# Nanobody mutations against a DUF3563 protein

The target is a DUF3563 domain-containing protein from Rhizobiaceae, and the sequence used may be just one domain of it.

Target: MSVLRQYERLSAIRDVLQGKLELYEARDCFGIDDFEDGTTNELRDRIAELSDEITNLKQRRERYENW

The site is mostly helical and rich in acidic residues, with some loop at its edge.

Starting nanobody: QVQLQESGGGLVMTGGSLRLSCAVSGRTLDNYDVAWFRQAPGKEREFVSGMNGLDGSTYSADSVKDRFTISRDKTKNTVYLQMNSLKPEDTAVYYCAADVALKFRDLRLERRYHYWGQGTQVTVSS

Every structure and binding effect here is computed, and none is measured. Numbering is sequential along each chain, not by an antibody scheme. Each design is made from and compared with the parent, the best sequence so far.

## CDR1 and CDR3 on the helices

With lysine in place of Asn31 and glutamine in place of Val100, the nanobody is predicted to bind far worse. The parent's Asn31 rests against target Ser51, and its Val100 against target Arg44 and Ile47. The mutant cannot be placed reliably. Losing a nonpolar partner for Ile47 may matter, but neither mutation is isolated.

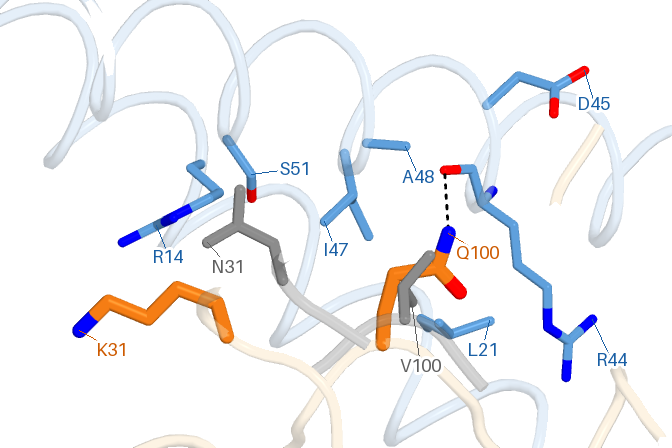
Gln100 and Lys31 near target Arg44, Ile47 and Ser51, with old side chains gray, new ones orange and target residues blue. These views use one predicted model apiece and draw its polar contacts as dashes; only those that persist from model to model count as bonds in the text.

Threonine in place of Ala101 with alanine in place of Leu102 is predicted to be damaging. Ala101 hydrogen-bonds through its backbone to target Gln18, while Leu102 lies against target Gln18 and Glu22. The mutant's position is uncertain; alanine may offer too little surface at 102.

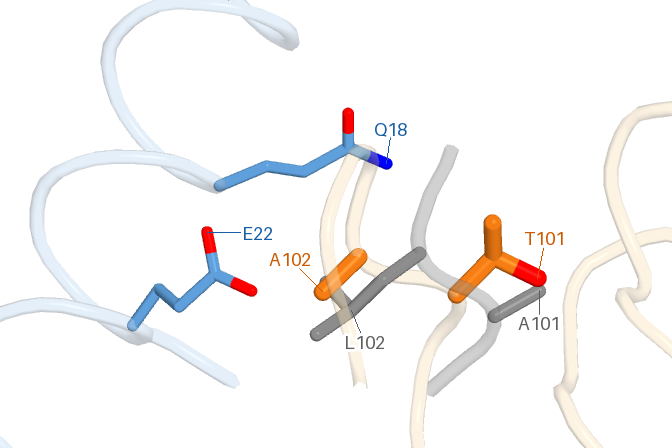
Thr101 and Ala102 with target Gln18 and Glu22.

Histidine in place of both Phe104 and Arg112 is predicted to be advantageous, and this design becomes the parent. The old residues only graze target Glu22 and, for Arg112, Glu25. Neither histidine makes a consistent contact, so the gain has no clear local explanation. Elsewhere, nanobody Gln1 and Tyr115 gain hydrogen bonds to target Asn41, although nanobody Asp30 nears the like-charged target Asp52 and Asp99 stops leaning on target Arg44.

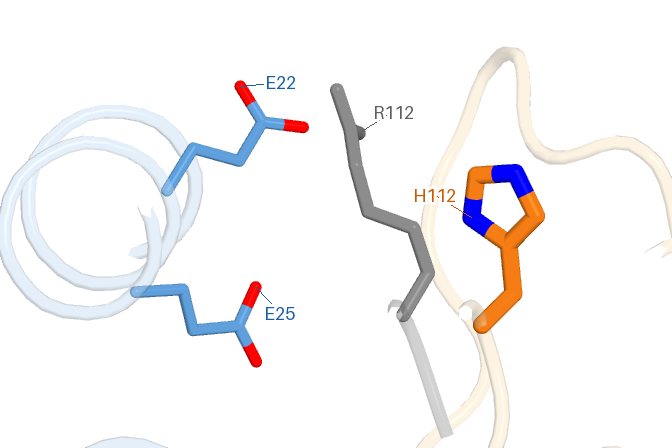
Histidine in place of Arg112, with target Glu22 and Glu25.

A design with isoleucine in place of Leu102 is predicted to bind worse. Leucine touches target Gln18 and Ile47 in this parent; isoleucine keeps Gln18 but trades Ile47 for Leu21 and Glu22. The two are equally large and nonpolar, which suggests that shape matters.

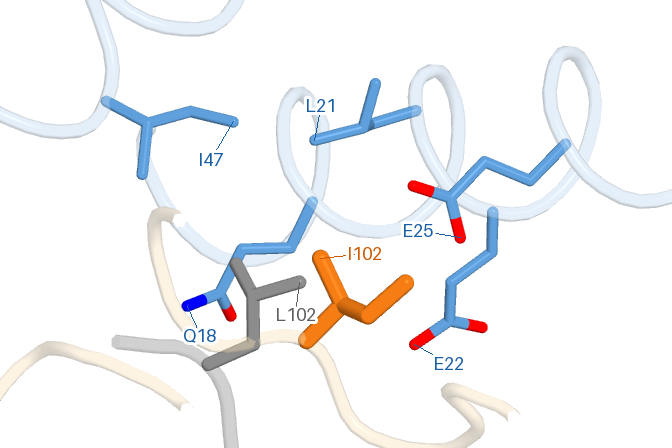
Ile102 among target Gln18, Leu21, Glu22 and Ile47.

## Around target Asn41 and Arg44

Asparagine in place of Tyr115 is predicted to weaken binding. The tyrosine hydrogen-bonds to target Asn41 and leans on target Arg44, whereas asparagine seems too short to hold either. Nanobody Gln1 also loses its bond to Asn41, and relief of the like-charge encounters at nanobody Asp30 and Asp99 does not compensate.

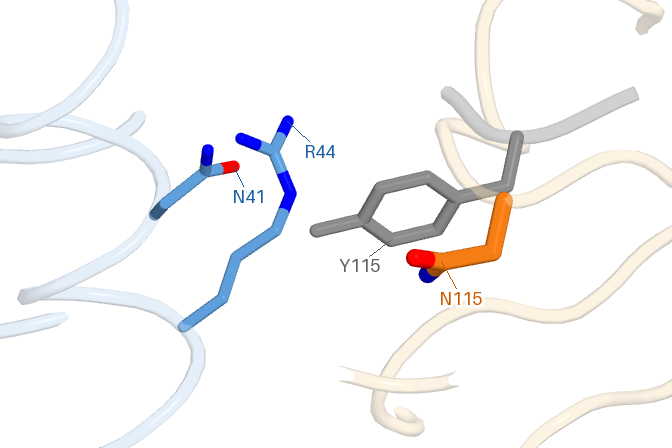
Asparagine in place of Tyr115, with target Asn41 and Arg44.

Predicted binding improves with lysine in place of Arg27 and glutamate in place of Asp99, and both are carried forward. Lys27 keeps the salt bridge to target Asp45, with less surface contact. Glu99 keeps the bridge to target Arg44 and also lies along it, though still close to the like-charged target Glu25. Its extra length may help, but the credit belongs to the pair.

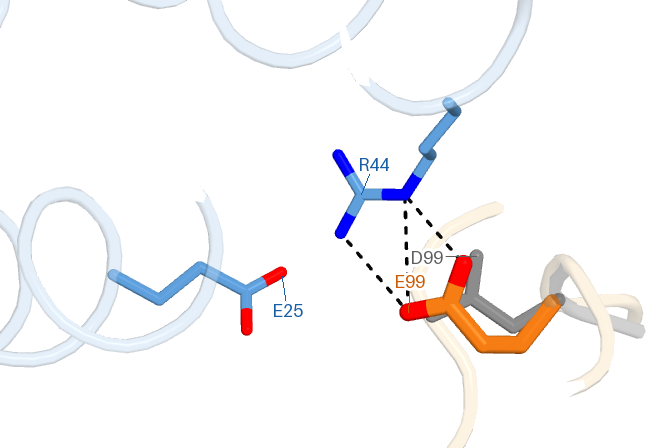
Glutamate in place of Asp99, with target Glu25 and Arg44.

## CDR3 and CDR2 around the contact face

With isoleucine in place of Leu109, the nanobody is predicted to bind better, giving a new parent. Neither side chain consistently touches the target, so the effect is presumably indirect. The nanobody shifts: Lys27 settles against target Asp52 in a salt bridge, and Asn31 moves its hydrogen bond from Asp52 to target Thr55. Glu99 leaves target Glu25 but loses its bridge to target Arg44.

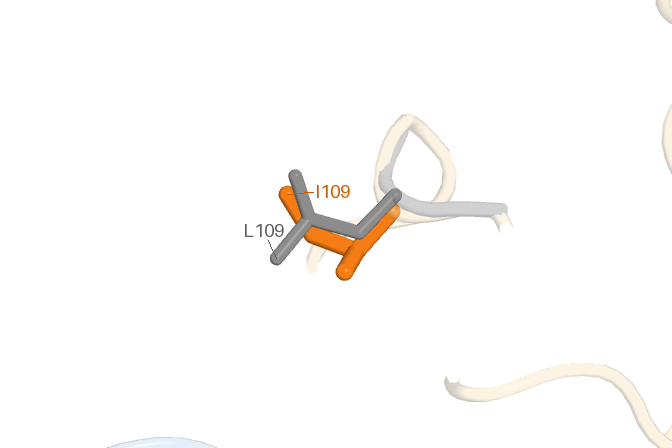
Isoleucine in place of Leu109, with the old binder laid onto the new pose and no target residue close enough to draw.

Arginine in place of both Lys27 and Leu102 is predicted to be severely damaging. The parent's Lys27 pairs with target Asp52, and its Leu102 now nestles among target Gln18, Leu21 and Glu22. No dependable complex emerges. Earlier parents accommodate Arg27, so the charge introduced beside Leu21 is the likelier cause.

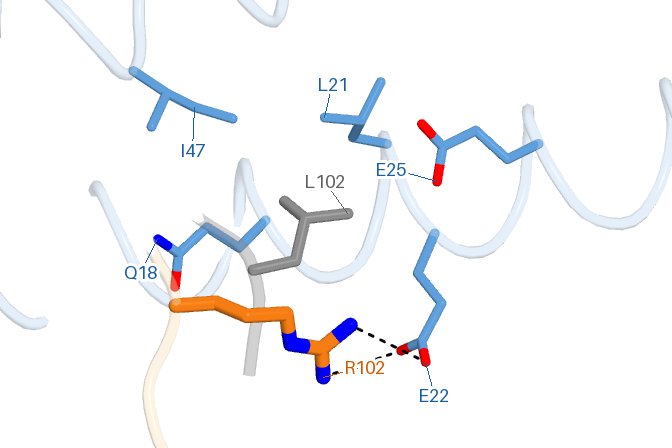
Arginine in place of Leu102, with target Gln18, Leu21 and Glu22.

Isoleucine in place of Leu54, in CDR2, is predicted to be tolerated, with about the same binding, and the parent stays. Both residues merely brush target Gln18, which may explain why their shapes matter little.

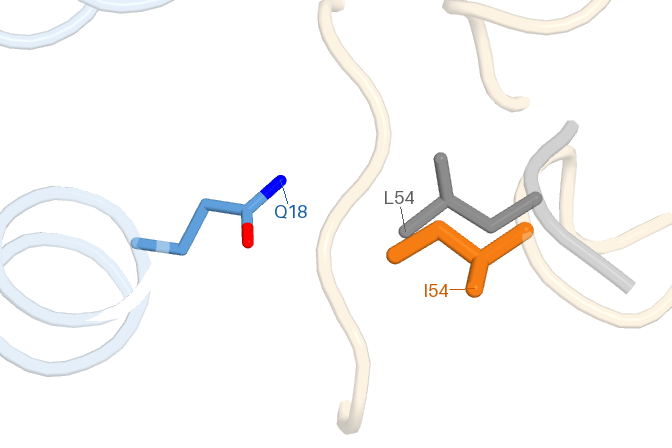
Isoleucine in place of Leu54, beside target Gln18.

A design with lysine in place of Ala101 and tyrosine in place of Arg111 is predicted to bind much worse. Ala101's backbone bond to target Gln18 disappears, as do Arg111's salt bridge to target Asp28 and its contact with target Gly31. The nanobody sits differently, with neither new residue engaged. Tyrosine cannot supply the lost charge pair, though the lysine may share responsibility.

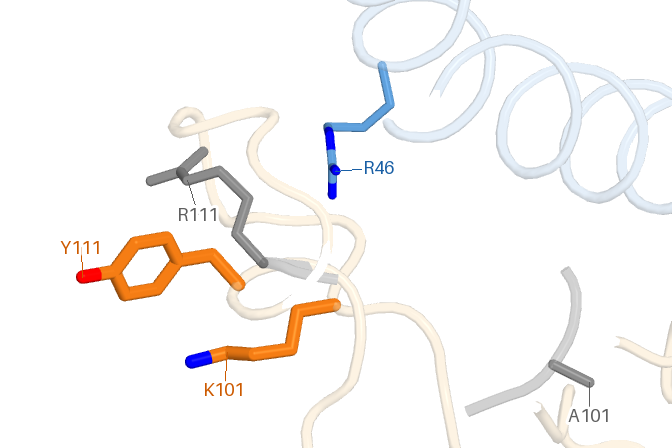
Tyr111 and Lys101 with target Arg46, the old binder laid onto the new pose.

## The patch around target Gln18 and Leu21

Phenylalanine in place of Leu54 with arginine in place of Leu102 brings a large predicted loss. Leu54 scarcely meets target Gln18, while Leu102 covers target Gln18, Leu21 and Glu22. The mutant's placement is unresolved, again with Arg102 present, so little can be said about Phe54.

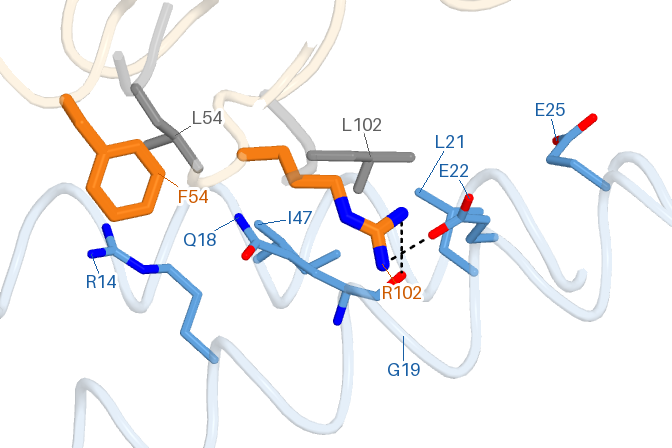
Arg102 and Phe54 with target Arg14, Gln18, Leu21 and Glu22.

On its own, phenylalanine in place of Leu102 is predicted to be strongly damaging. The ring keeps target Gln18 and Leu21 but exchanges Glu22 for Ile47, and the nanobody shifts. Its Lys27 loses target Asp52, and Asn31 returns from target Thr55 to Asp52. Glu99 regains its bridge to target Arg44 but nears target Glu25 again. The extra bulk appears to disturb contacts across the interface.

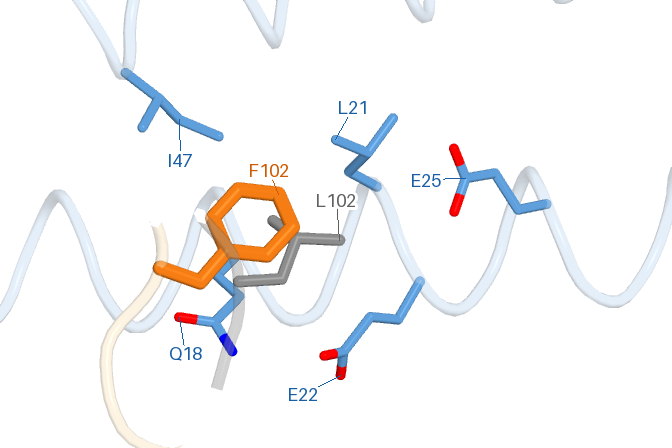
Phe102 among target Gln18, Leu21, Glu22 and Ile47.

With serine in place of Ala101 and proline in place of Leu102, the nanobody is predicted to bind far worse. Serine preserves the backbone bond to target Gln18, but proline touches only target Leu21 and Glu22. Nanobody Lys103 gains contact with target Asp15 while losing its backbone bond to Glu22. Proline's rigidity may distort the loop, though serine is not tested alone.

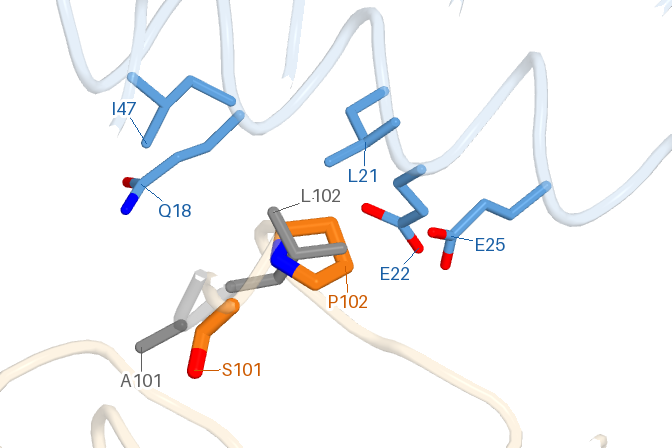
Pro102 and Ser101 with target Gln18, Leu21 and Glu22.

## From target Thr55 across to Glu25

Glutamine in place of Asn31 is predicted to bind worse. It still rests on target Ser51 but loses the hydrogen bond to target Thr55, suggesting that the shorter amide has the more suitable reach.

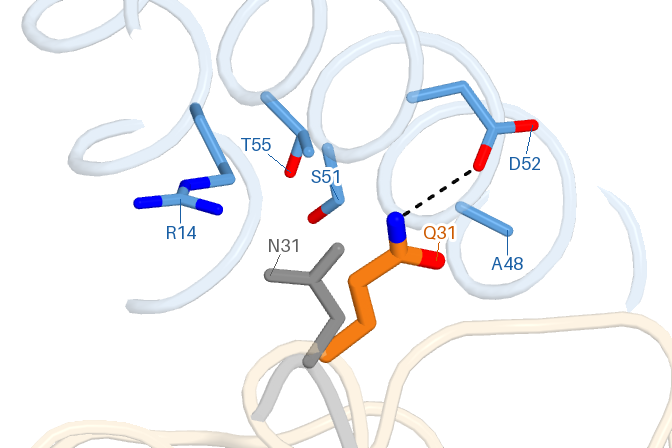
Glutamine in place of Asn31, with target Ser51 and Thr55.

Leucine in place of Val100 with arginine in place of Leu102 is predicted to be highly damaging. Val100 fits against target Arg44, Ile47 and Ala48, and Leu102 against target Gln18, Leu21 and Glu22. The mutant has no trustworthy placement. Leucine could crowd position 100, but Arg102 accompanies similar losses without it.

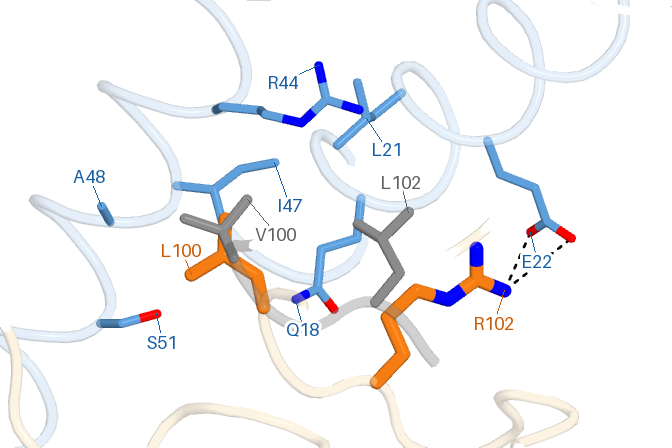
Leu100 and Arg102 with target Leu21, Arg44, Ile47 and Ala48.

Predicted binding falls sharply with tyrosine in place of Lys27 and asparagine in place of Arg105. The parent's residues form salt bridges to target Asp52 and Glu25, respectively, which neutral side chains cannot reproduce. That is a plausible cause, although the mutant complex is too uncertain to inspect.

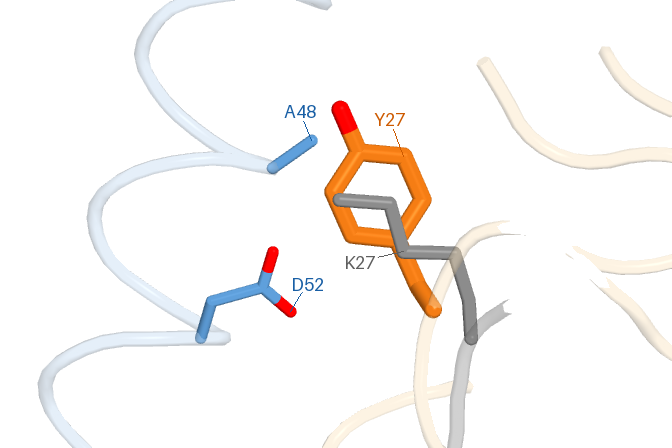
Tyrosine in place of Lys27, with target Ala48 and Asp52.

A design with isoleucine in place of Tyr32 and glutamate in place of Arg105 is predicted to bind far worse. Tyr32 only skims target Ala48, whereas Arg105 pairs with target Glu25. The mutant's position is unclear. Repulsion from Glu25 is a likely factor, but Tyr32 may also support its own loop.

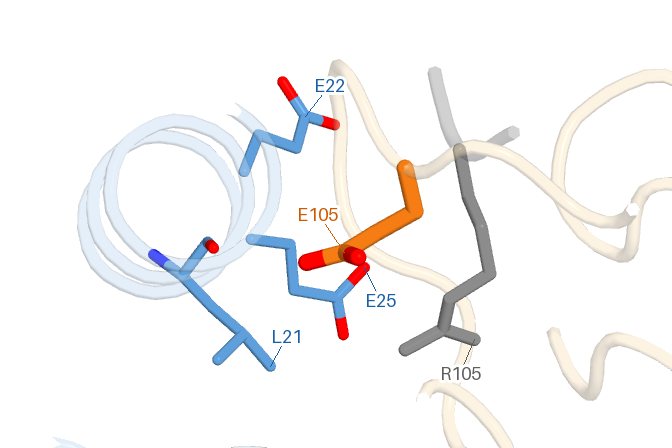
Glutamate in place of Arg105, with target Leu21, Glu22 and Glu25, the variant laid onto the earlier design's pose.

## The assembled interface

The best design carries Lys27, Glu99, His104, Ile109 and His112. It is predicted to bind far better than the start, with a confidently modelled interface.

Final nanobody: QVQLQESGGGLVMTGGSLRLSCAVSGKTLDNYDVAWFRQAPGKEREFVSGMNGLDGSTYSADSVKDRFTISRDKTKNTVYLQMNSLKPEDTAVYYCAAEVALKHRDLRIERHYHYWGQGTQVTVSS

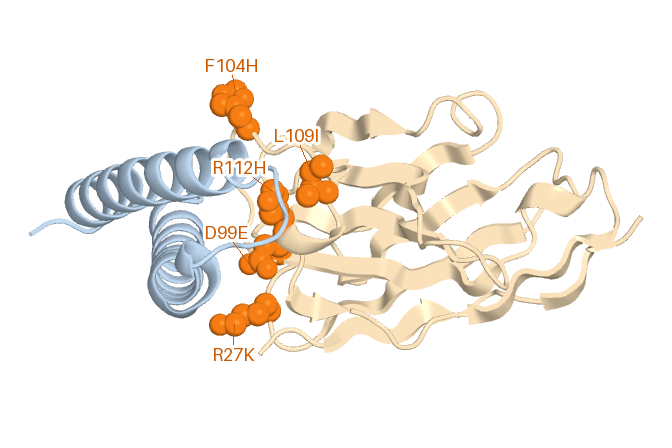
The final complex, with the target pale blue, the binder pale orange and side chains that differ from the start as orange spheres.

The predictions favor a compact nonpolar center in CDR3: Val100 against target Arg44, Ile47 and Ala48, and Leu102 against target Gln18, Leu21 and Glu22. Between them, Ala101 bonds through its backbone to Gln18. The preference for leucine at 102 is the best supported, since both isoleucine and phenylalanine lower predicted binding alone.

Around this center, the models favor positive side chains facing target acids: nanobody Lys27 with Asp52, Lys103 with Asp15, Arg105 with Glu25 and Arg111 with Asp28. A short amide at nanobody position 31 reaches target Thr55. Nanobody Glu99 and His114 flank target Arg44, while His104 makes a backbone bond to target Glu22 and His112 rests on target Glu25. Tyr115 and Ile109 are worth keeping, although neither is among the final direct contacts.

The predictions argue against added bulk or altered branching at 102 and a longer amide at 31. On the weaker evidence of paired mutations, they also disfavor charge or proline at 102, larger residues at 100 and 101, and loss of the positive charges at 27, 105 and 111.